# Mutating a nanobody against ribosomal protein L23

The target was 50S ribosomal protein L23 from *Buchnera aphidicola*.

Target sequence: MINQDYLFDILLAPKVSEKSSFCLKESNTIIFKVKRDTNKLIIKHAIQNLLKVEVLSINTLLVKGKKKIKNHKVIKKNNWKKAYITLKKGHNLDSISNIDSV

Starting nanobody, numbered sequentially rather than by an antibody scheme: QVQLQESGGGLVQAGGSLRLSCAASGTISILEDIGWYRQAPGKQREWVAGILKSGVARYADFVKGRFTISRDNAKNTVFLQMNSLKPEDTAVYYCNRALLLRREGYGPWGKGTQVTVSS

Folding the sequences together gives this model.
Amino acid sequence: MINQDYLFDILLAPKVSEKSSFCLKESNTIIFKVKRDTNKLIIKHAIQNLLKVEVLSINTLLVKGKKKIKNHKVIKKNNWKKAYITLKKGHNLDSISNIDSV
Amino acid sequence: QVQLQESGGGLVQAGGSLRLSCAASGTISILEDIGWYRQAPGKQREWVAGILKSGVARYADFVKGRFTISRDNAKNTVFLQMNSLKPEDTAVYYCNRALLLRREGYGPWGKGTQVTVSS
């Protein structure tokens, strides 16, 4: 059995934005920041076991870190992996939505 | 908004047990992931245990096996059953909202509930 603590480490943060709210309402899809070295099968396992929902599909992509200028210095944010996780309809999504949904 | 209130603390001898409660009020149907934290005098607040809305629980290494976290969604309450208590468990215990059980709480902190374990 995969260590449950490991599954918590895969899901770094839910992404909360106008785009993520639209994806949830329109296509039953949640968006997460995940570990860069993970894959779709591990992400699916984590979501199903931790959130107790059924996953229909997962799409991932690498998001390039943005550059910022601060005090005449260029700061590049780290790249991160984004996961689009489509759920079976009928699940209660409050446990994974942003706090404003309450 | 969700407001959380801690209760159930007290004085107990080493080896004893206590059950802490974290009750949510306001919009009662919207319990999120909840974490328990503690702060001993002169120390930083530390994460103890947490439970996802799904019921999946996670524990800090130092309390694993002695504490059990549970939730009753109908009562909008999260419980921390604390067994085999040790004097080093003495602290003020707090509950707070915790995104995916991250160690930082992100709602307002309550007054907490005092747990005192005598030898």

All structures and binding outcomes here were predicted by computation, and none was measured.

## Round 1: Asp33 to Glu, Leu100 to Phe

Binder Asp33, in CDR1, had no stable target contact, while Leu100, in CDR3, rested against target Leu11, Pro14 and Phe32. The pair was predicted to be helpful and became the reference.

The nanobody shifted, and Phe100 met target Phe8, Leu11, Phe32, Leu50 and Leu51. Binder Leu31 gained packing, while binder Arg58 lost its salt bridge to target Asp5. Glu33 made no lasting contact, so better filling of a hydrophobic patch by the ring seemed the likelier cause, though neither mutation was tested alone.

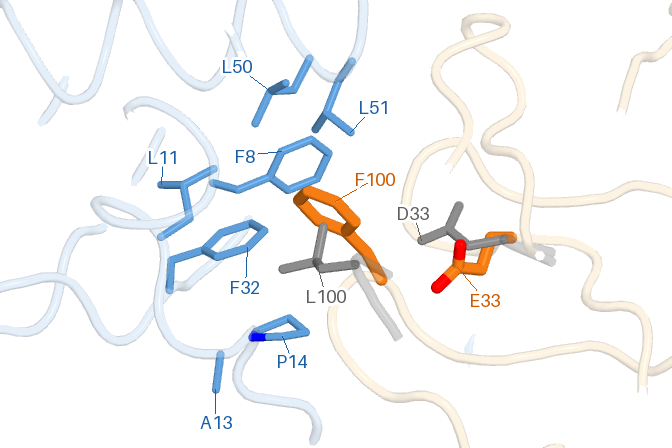
Leu100 to Phe and Asp33 to Glu near target Phe8, Leu11, Phe32 and Leu50, with old side chains gray, new ones orange and target residues blue. Each close-up shows one of several predicted models, with close polar atoms joined by dashes; a bond that most other predictions lack is treated as absent in the text.

## Round 2: Leu31 to Trp, Val56 to Trp

Binder Leu31 (CDR1) lay against target Ile30, Phe32 and Ile96, and binder Val56 (CDR2) against target Phe8 and Leu50. The combination was predicted to be very harmful and was dropped. No reliable binding arrangement emerged, perhaps because one or both tryptophans were too bulky.

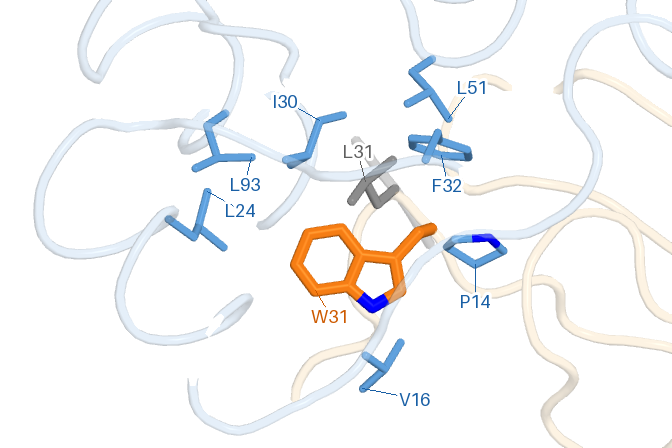
Leu31 to Trp near target Ile30, Phe32, Leu51 and Leu93.

## Round 3: Leu31 to Ser

Binder Leu31, with its contacts to target Ile30, Phe32 and Ile96, was replaced alone. This was predicted to be harmful, and leucine stayed. Serine only grazed target Ile96, and binder Leu101 lost target Ala13. A small polar side chain probably left this hydrophobic surface poorly covered.

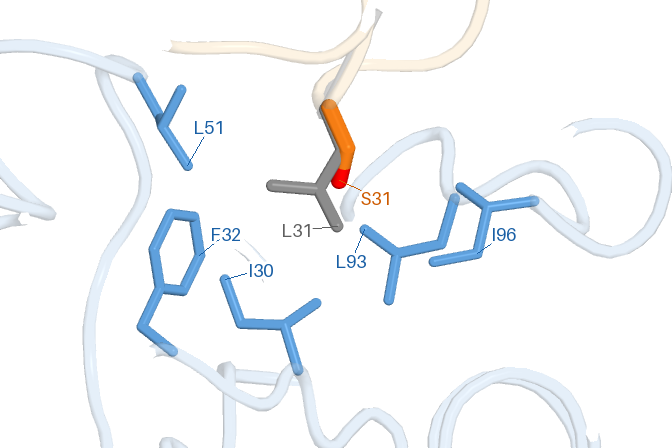
Leu31 to Ser beside target Ile30, Phe32 and Ile96.

## Round 4: Ser29 to Ile, Ser54 to Met

Binder Ser29 (CDR1) brushed target Leu93 and Ile96. Binder Ser54 (CDR2) hydrogen-bonded to the backbone of target Leu50 and lay against Leu51 and Lys52. The mutations were predicted to be strongly harmful and were discarded. The complex could not be modelled confidently; losing the Ser54 hydroxyl may have contributed.

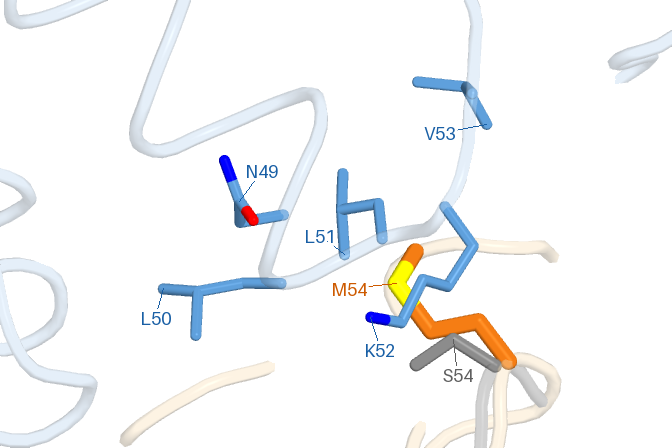
Ser54 to Met, overlaid on the reference pose, near target Leu50, Leu51 and Lys52.

## Round 5: Leu101 to Phe

In CDR3, binder Leu101 touched target Phe8, Phe32 and the stretch from Leu11 to Pro14. Phenylalanine was predicted to be harmless but no improvement, so the reference stood. The nanobody moved, leaving Phe101 on just target Phe8 and Leu11, while binder Phe100 reached target Pro14. That adjustment may have offset the lost packing.

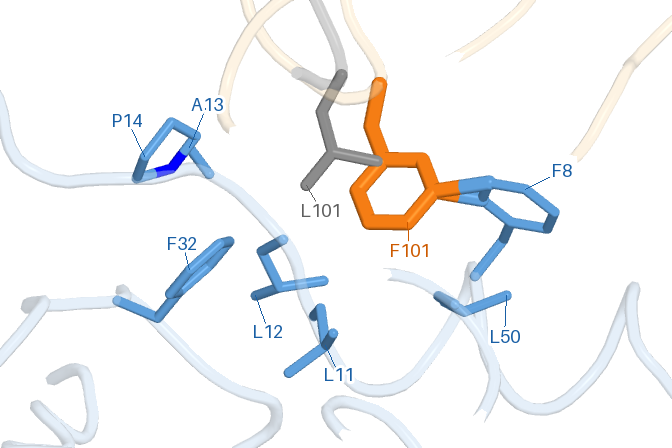
Leu101 to Phe among target Phe8, Leu11, Pro14 and Phe32.

## Round 6: Leu31 to Met, Leu52 to Asp, Phe100 to Leu

Binder Leu31 and Phe100 both contacted target Phe32 and nearby hydrophobic residues, while binder Leu52 (CDR2) skimmed target Leu50 and Leu51. The set was predicted to be severely harmful and was rejected. With no dependable pose, the cause was unclear, but removing the ring and placing a charge near leucines were both plausible costs.

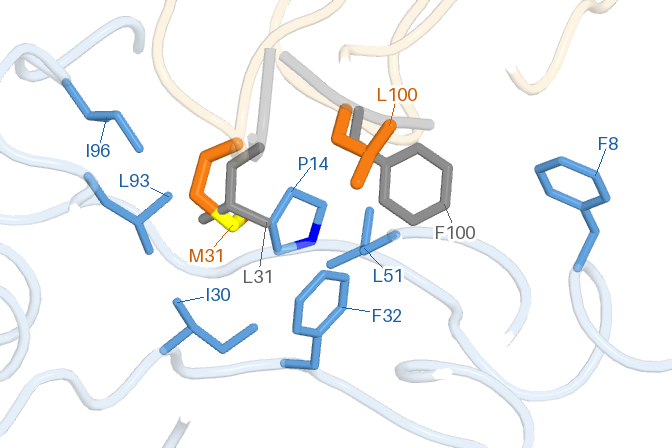
Leu31 to Met and Phe100 to Leu, overlaid on the reference pose, near target Phe8, Ile30, Phe32 and Leu51.

## Round 7: Thr27 to Ser, Leu31 to Phe, Ser54 to Asp

Binder Thr27 (CDR1) lightly touched target Asp94, binder Leu31 sat on target Ile30, Phe32 and Ile96, and binder Ser54 bonded to the target's Leu50 backbone. Together the mutations were predicted to be very harmful, and none was kept. No convincing complex formed. Phenylalanine may have fitted poorly, and aspartate would normally be unable to donate a hydrogen bond to a backbone carbonyl.

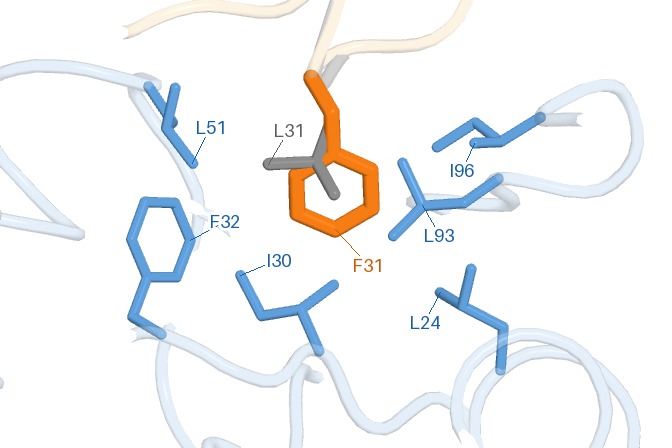
Leu31 to Phe, overlaid on the reference pose, near target Ile30, Phe32 and Ile96.

## Round 8: Leu31 to Ser, Arg58 to Phe

The serine substitution at binder Leu31, next to target Phe32, was now paired with a mutation of binder Arg58 (CDR2), which leaned on target Phe8. The pair was predicted to be highly harmful and was set aside. It yielded no trustworthy pose and fared worse than Ser31 alone, suggesting that Phe58 added a penalty.

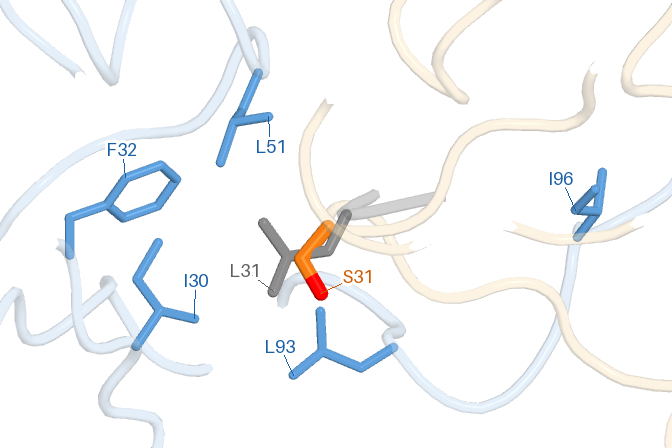
Leu31 to Ser near target Ile30, Phe32, Leu51 and Ile96.

## Round 9: Ser29 to Asn, Ser54 to Val, Arg102 to Lys

Binder Ser29 grazed target Leu93 and Ile96, binder Ser54 held the target's Leu50 backbone, and binder Arg102 (CDR3) had no stable contact. This variant was predicted to be harmful, leaving the reference unchanged.

Asn29 gained a hydrogen bond to target Ser95, and Lys102 brushed target Ile99 and Asp100. Val54 still met target Leu51 and Lys52 but lost the backbone bond, and CDR3 lost packing on target Leu11, Ala13 and Val16. These losses apparently outweighed the gains.

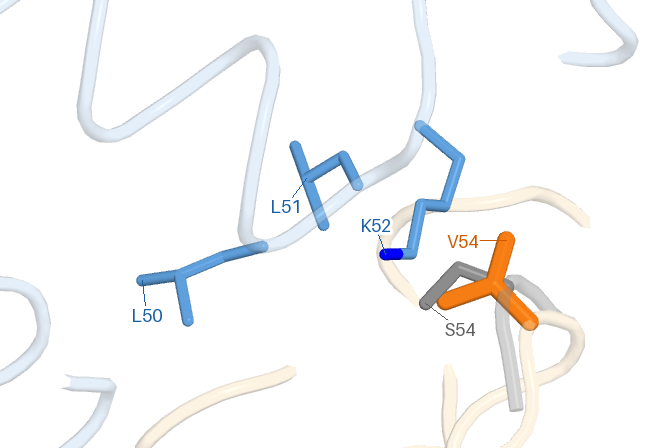
Ser54 to Val beside target Leu50, Leu51 and Lys52.

## Round 10: Ser29 to Asp, Ala57 to Trp, Tyr106 to Gln

Binder Ser29 had only glancing contact with target Leu93 and Ile96, as did binder Ala57 (CDR2) with target Gln4. Binder Tyr106 (CDR3) rested on target Ile99. The mutations were predicted to be harmless, without benefit, and were not retained.

Asp29 hydrogen-bonded to target Ser95 and to the backbones of Asp94 and Ser95. Trp57 still only skimmed target Gln4, and Gln106 made no lasting contact. Gains and losses may have cancelled.

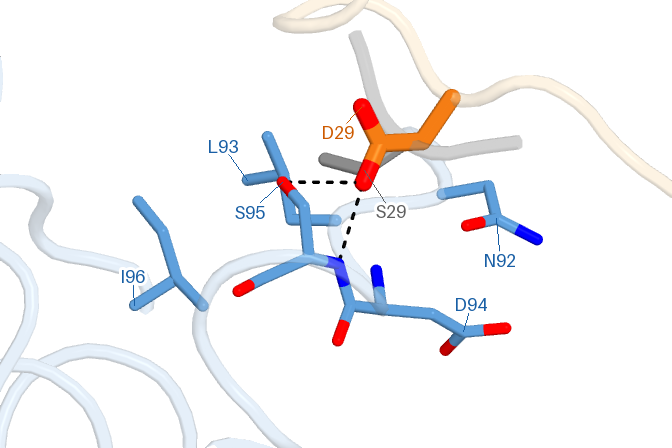
Ser29 to Asp beside target Asn92 through Ile96.

## Round 11: Leu101 to Val

Binder Leu101, which spanned target Phe8, Phe32 and Leu11 through Pro14, was shortened. Valine was predicted to be harmless, with no gain, and the reference remained. It reached only target Leu11. As with phenylalanine, shedding contacts made little difference, suggesting that leucine's broad packing here was dispensable.

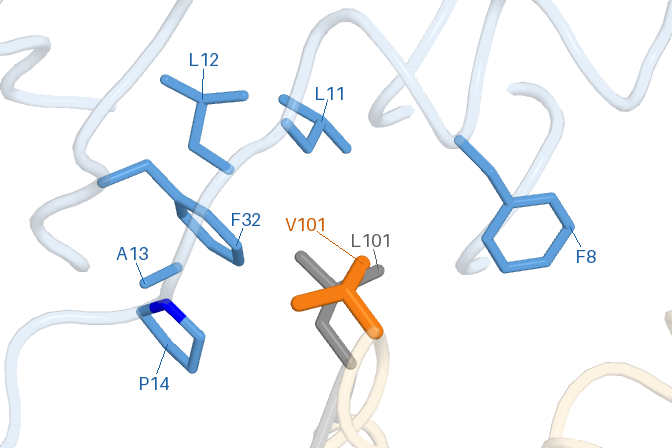
Leu101 to Val near target Phe8, Leu11, Pro14 and Phe32.

## Round 12: Ser29 to Ala, Arg58 to Pro

Binder Ser29 lightly touched target Leu93 and Ile96, and binder Arg58 lay on target Phe8. Replacing both was predicted to be very harmful, so both stayed. The binding arrangement became uncertain. Proline lacks a backbone NH and may have distorted the end of CDR2, though its effect was not isolated.

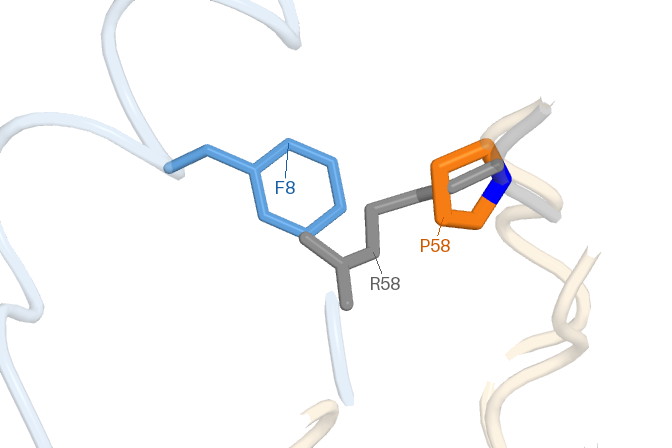
Arg58 to Pro, overlaid on the reference pose, beside target Phe8.

## Round 13: Ser29 to His, Ile30 to Arg

In CDR1, binder Ser29 skimmed target Leu93 and Ile96, while binder Ile30 packed against target Leu93. The pair was predicted to be harmful and was not adopted.

His29 bonded to the backbones of target Asn92 and Leu93. Arg30 bonded to the target's Lys52 backbone and met Val53 instead of Leu93, while binder Leu101 lost target Leu12. These contacts did not clearly explain the decline.

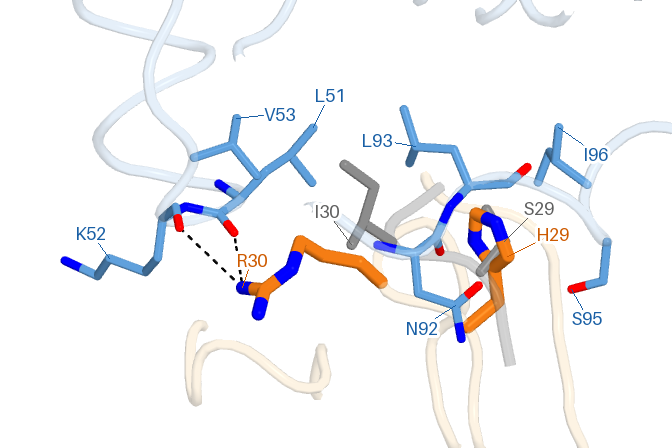
Ser29 to His and Ile30 to Arg near target Lys52, Val53, Asn92 and Leu93.

## Round 14: Ser29 to Arg, Ser54 to Val, Arg102 to Tyr

Binder Ser29 sat loosely by target Leu93 and Ile96, binder Ser54 bonded to the target's Leu50 backbone, and binder Arg102 lacked a stable partner. The set was predicted to be strongly harmful and was discarded. No pose could be assigned with confidence. Val54 had retained one in round 9, so Arg29 or Tyr102 probably added to the damage.

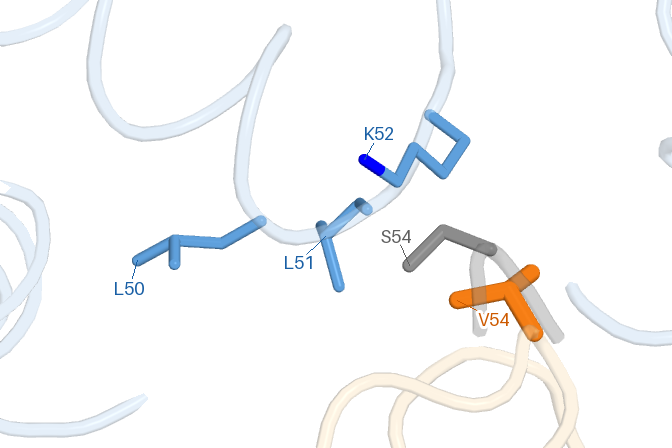
Ser54 to Val near target Leu50, Leu51 and Lys52.

## Round 15: Ser29 to Asp, Leu101 to Asn, Gly105 to Pro

Binder Ser29 brushed target Leu93 and Ile96, binder Leu101 covered target Phe8, Phe32 and Leu11 through Pro14, and binder Gly105 (CDR3) had no stable contact. The combination was predicted to be helpful and became the reference.

Asp29 bonded to the backbone of target Ile96, and Asn101 to those of target Phe8 and Leu11. Binder Phe100 gained target Pro14. Pro105 made no lasting contact but may have stiffened CDR3. Trading dispensable packing for hydrogen bonds was a plausible benefit, although no single mutation could be credited.

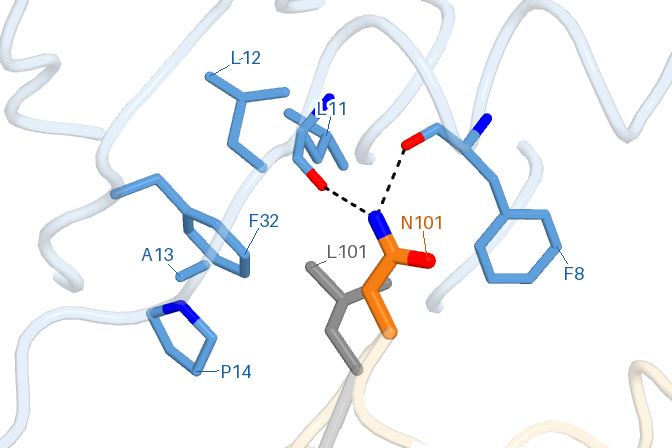
Leu101 to Asn near target Phe8, Leu11, Leu12 and Pro14.

## Round 16: Phe100 to Tyr

Binder Phe100 nestled among target Phe8, Leu11, Pro14, Phe32, Leu50 and Leu51. Adding a hydroxyl was predicted to be helpful, and this variant became the reference.

Tyr100 kept that packing except for target Leu51 and hydrogen-bonded to the target's Leu11 backbone. Binder Asn101 lost its bonds to target Phe8 and Leu11, while binder Asp29 gained one to the target's Asp94 backbone. Tyrosine probably suited the site by both covering hydrophobic side chains and satisfying a polar backbone group.

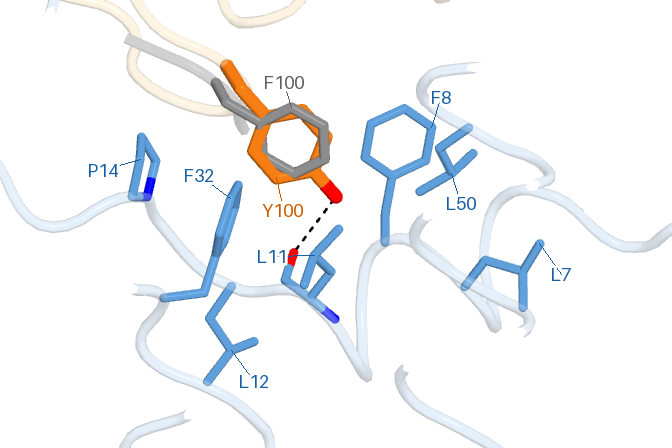
Phe100 to Tyr among target Phe8, Leu11, Pro14, Phe32 and Leu50.

## The resulting design

The best design overall carried Ser29 to Asp, Asp33 to Glu, Leu100 to Tyr, Leu101 to Asn and Gly105 to Pro. It was predicted to bind far better than the starting nanobody, with moderate confidence in the modelled interface.

Final sequence: QVQLQESGGGLVQAGGSLRLSCAASGTIDILEEIGWYRQAPGKQREWVAGILKSGVARYADFVKGRFTISRDNAKNTVFLQMNSLKPEDTAVYYCNRALYNRREPYGPWGKGTQVTVSS

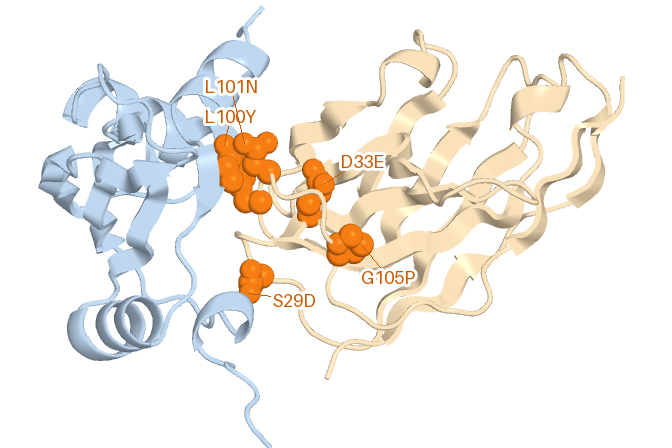
The whole final complex, with the target pale blue, the binder pale orange and side chains that differ from the start as orange spheres.

## What the target wants from a binder

The predictions favored hydrophobic packing supported by hydrogen bonds to the target's backbone. Binder position 100 did best with tyrosine, against target Phe8, Leu11, Pro14, Phe32 and Leu50. Position 31 favored leucine, finally resting on target Phe32, Leu51, Leu93 and Ile96. Serine there was harmful, and larger replacements appeared only in very harmful combinations.

Binder Ser54, bonded to the target's Leu50 backbone, appeared worth keeping, as did binder Ile30, Val56 and Arg58. Every variant replacing one of them fared worse, though always alongside other mutations. Binder position 101 was tolerant, ending with asparagine bonded to the target's Leu12 backbone. Binder Asp29 found partners in target Asp94 and Ser95, but its separate benefit remained unproven.

The predictions argued against reshaping binder Leu31, removing the Ser54 hydroxyl, or assuming that extra hydrogen bonds would make up for disturbed packing.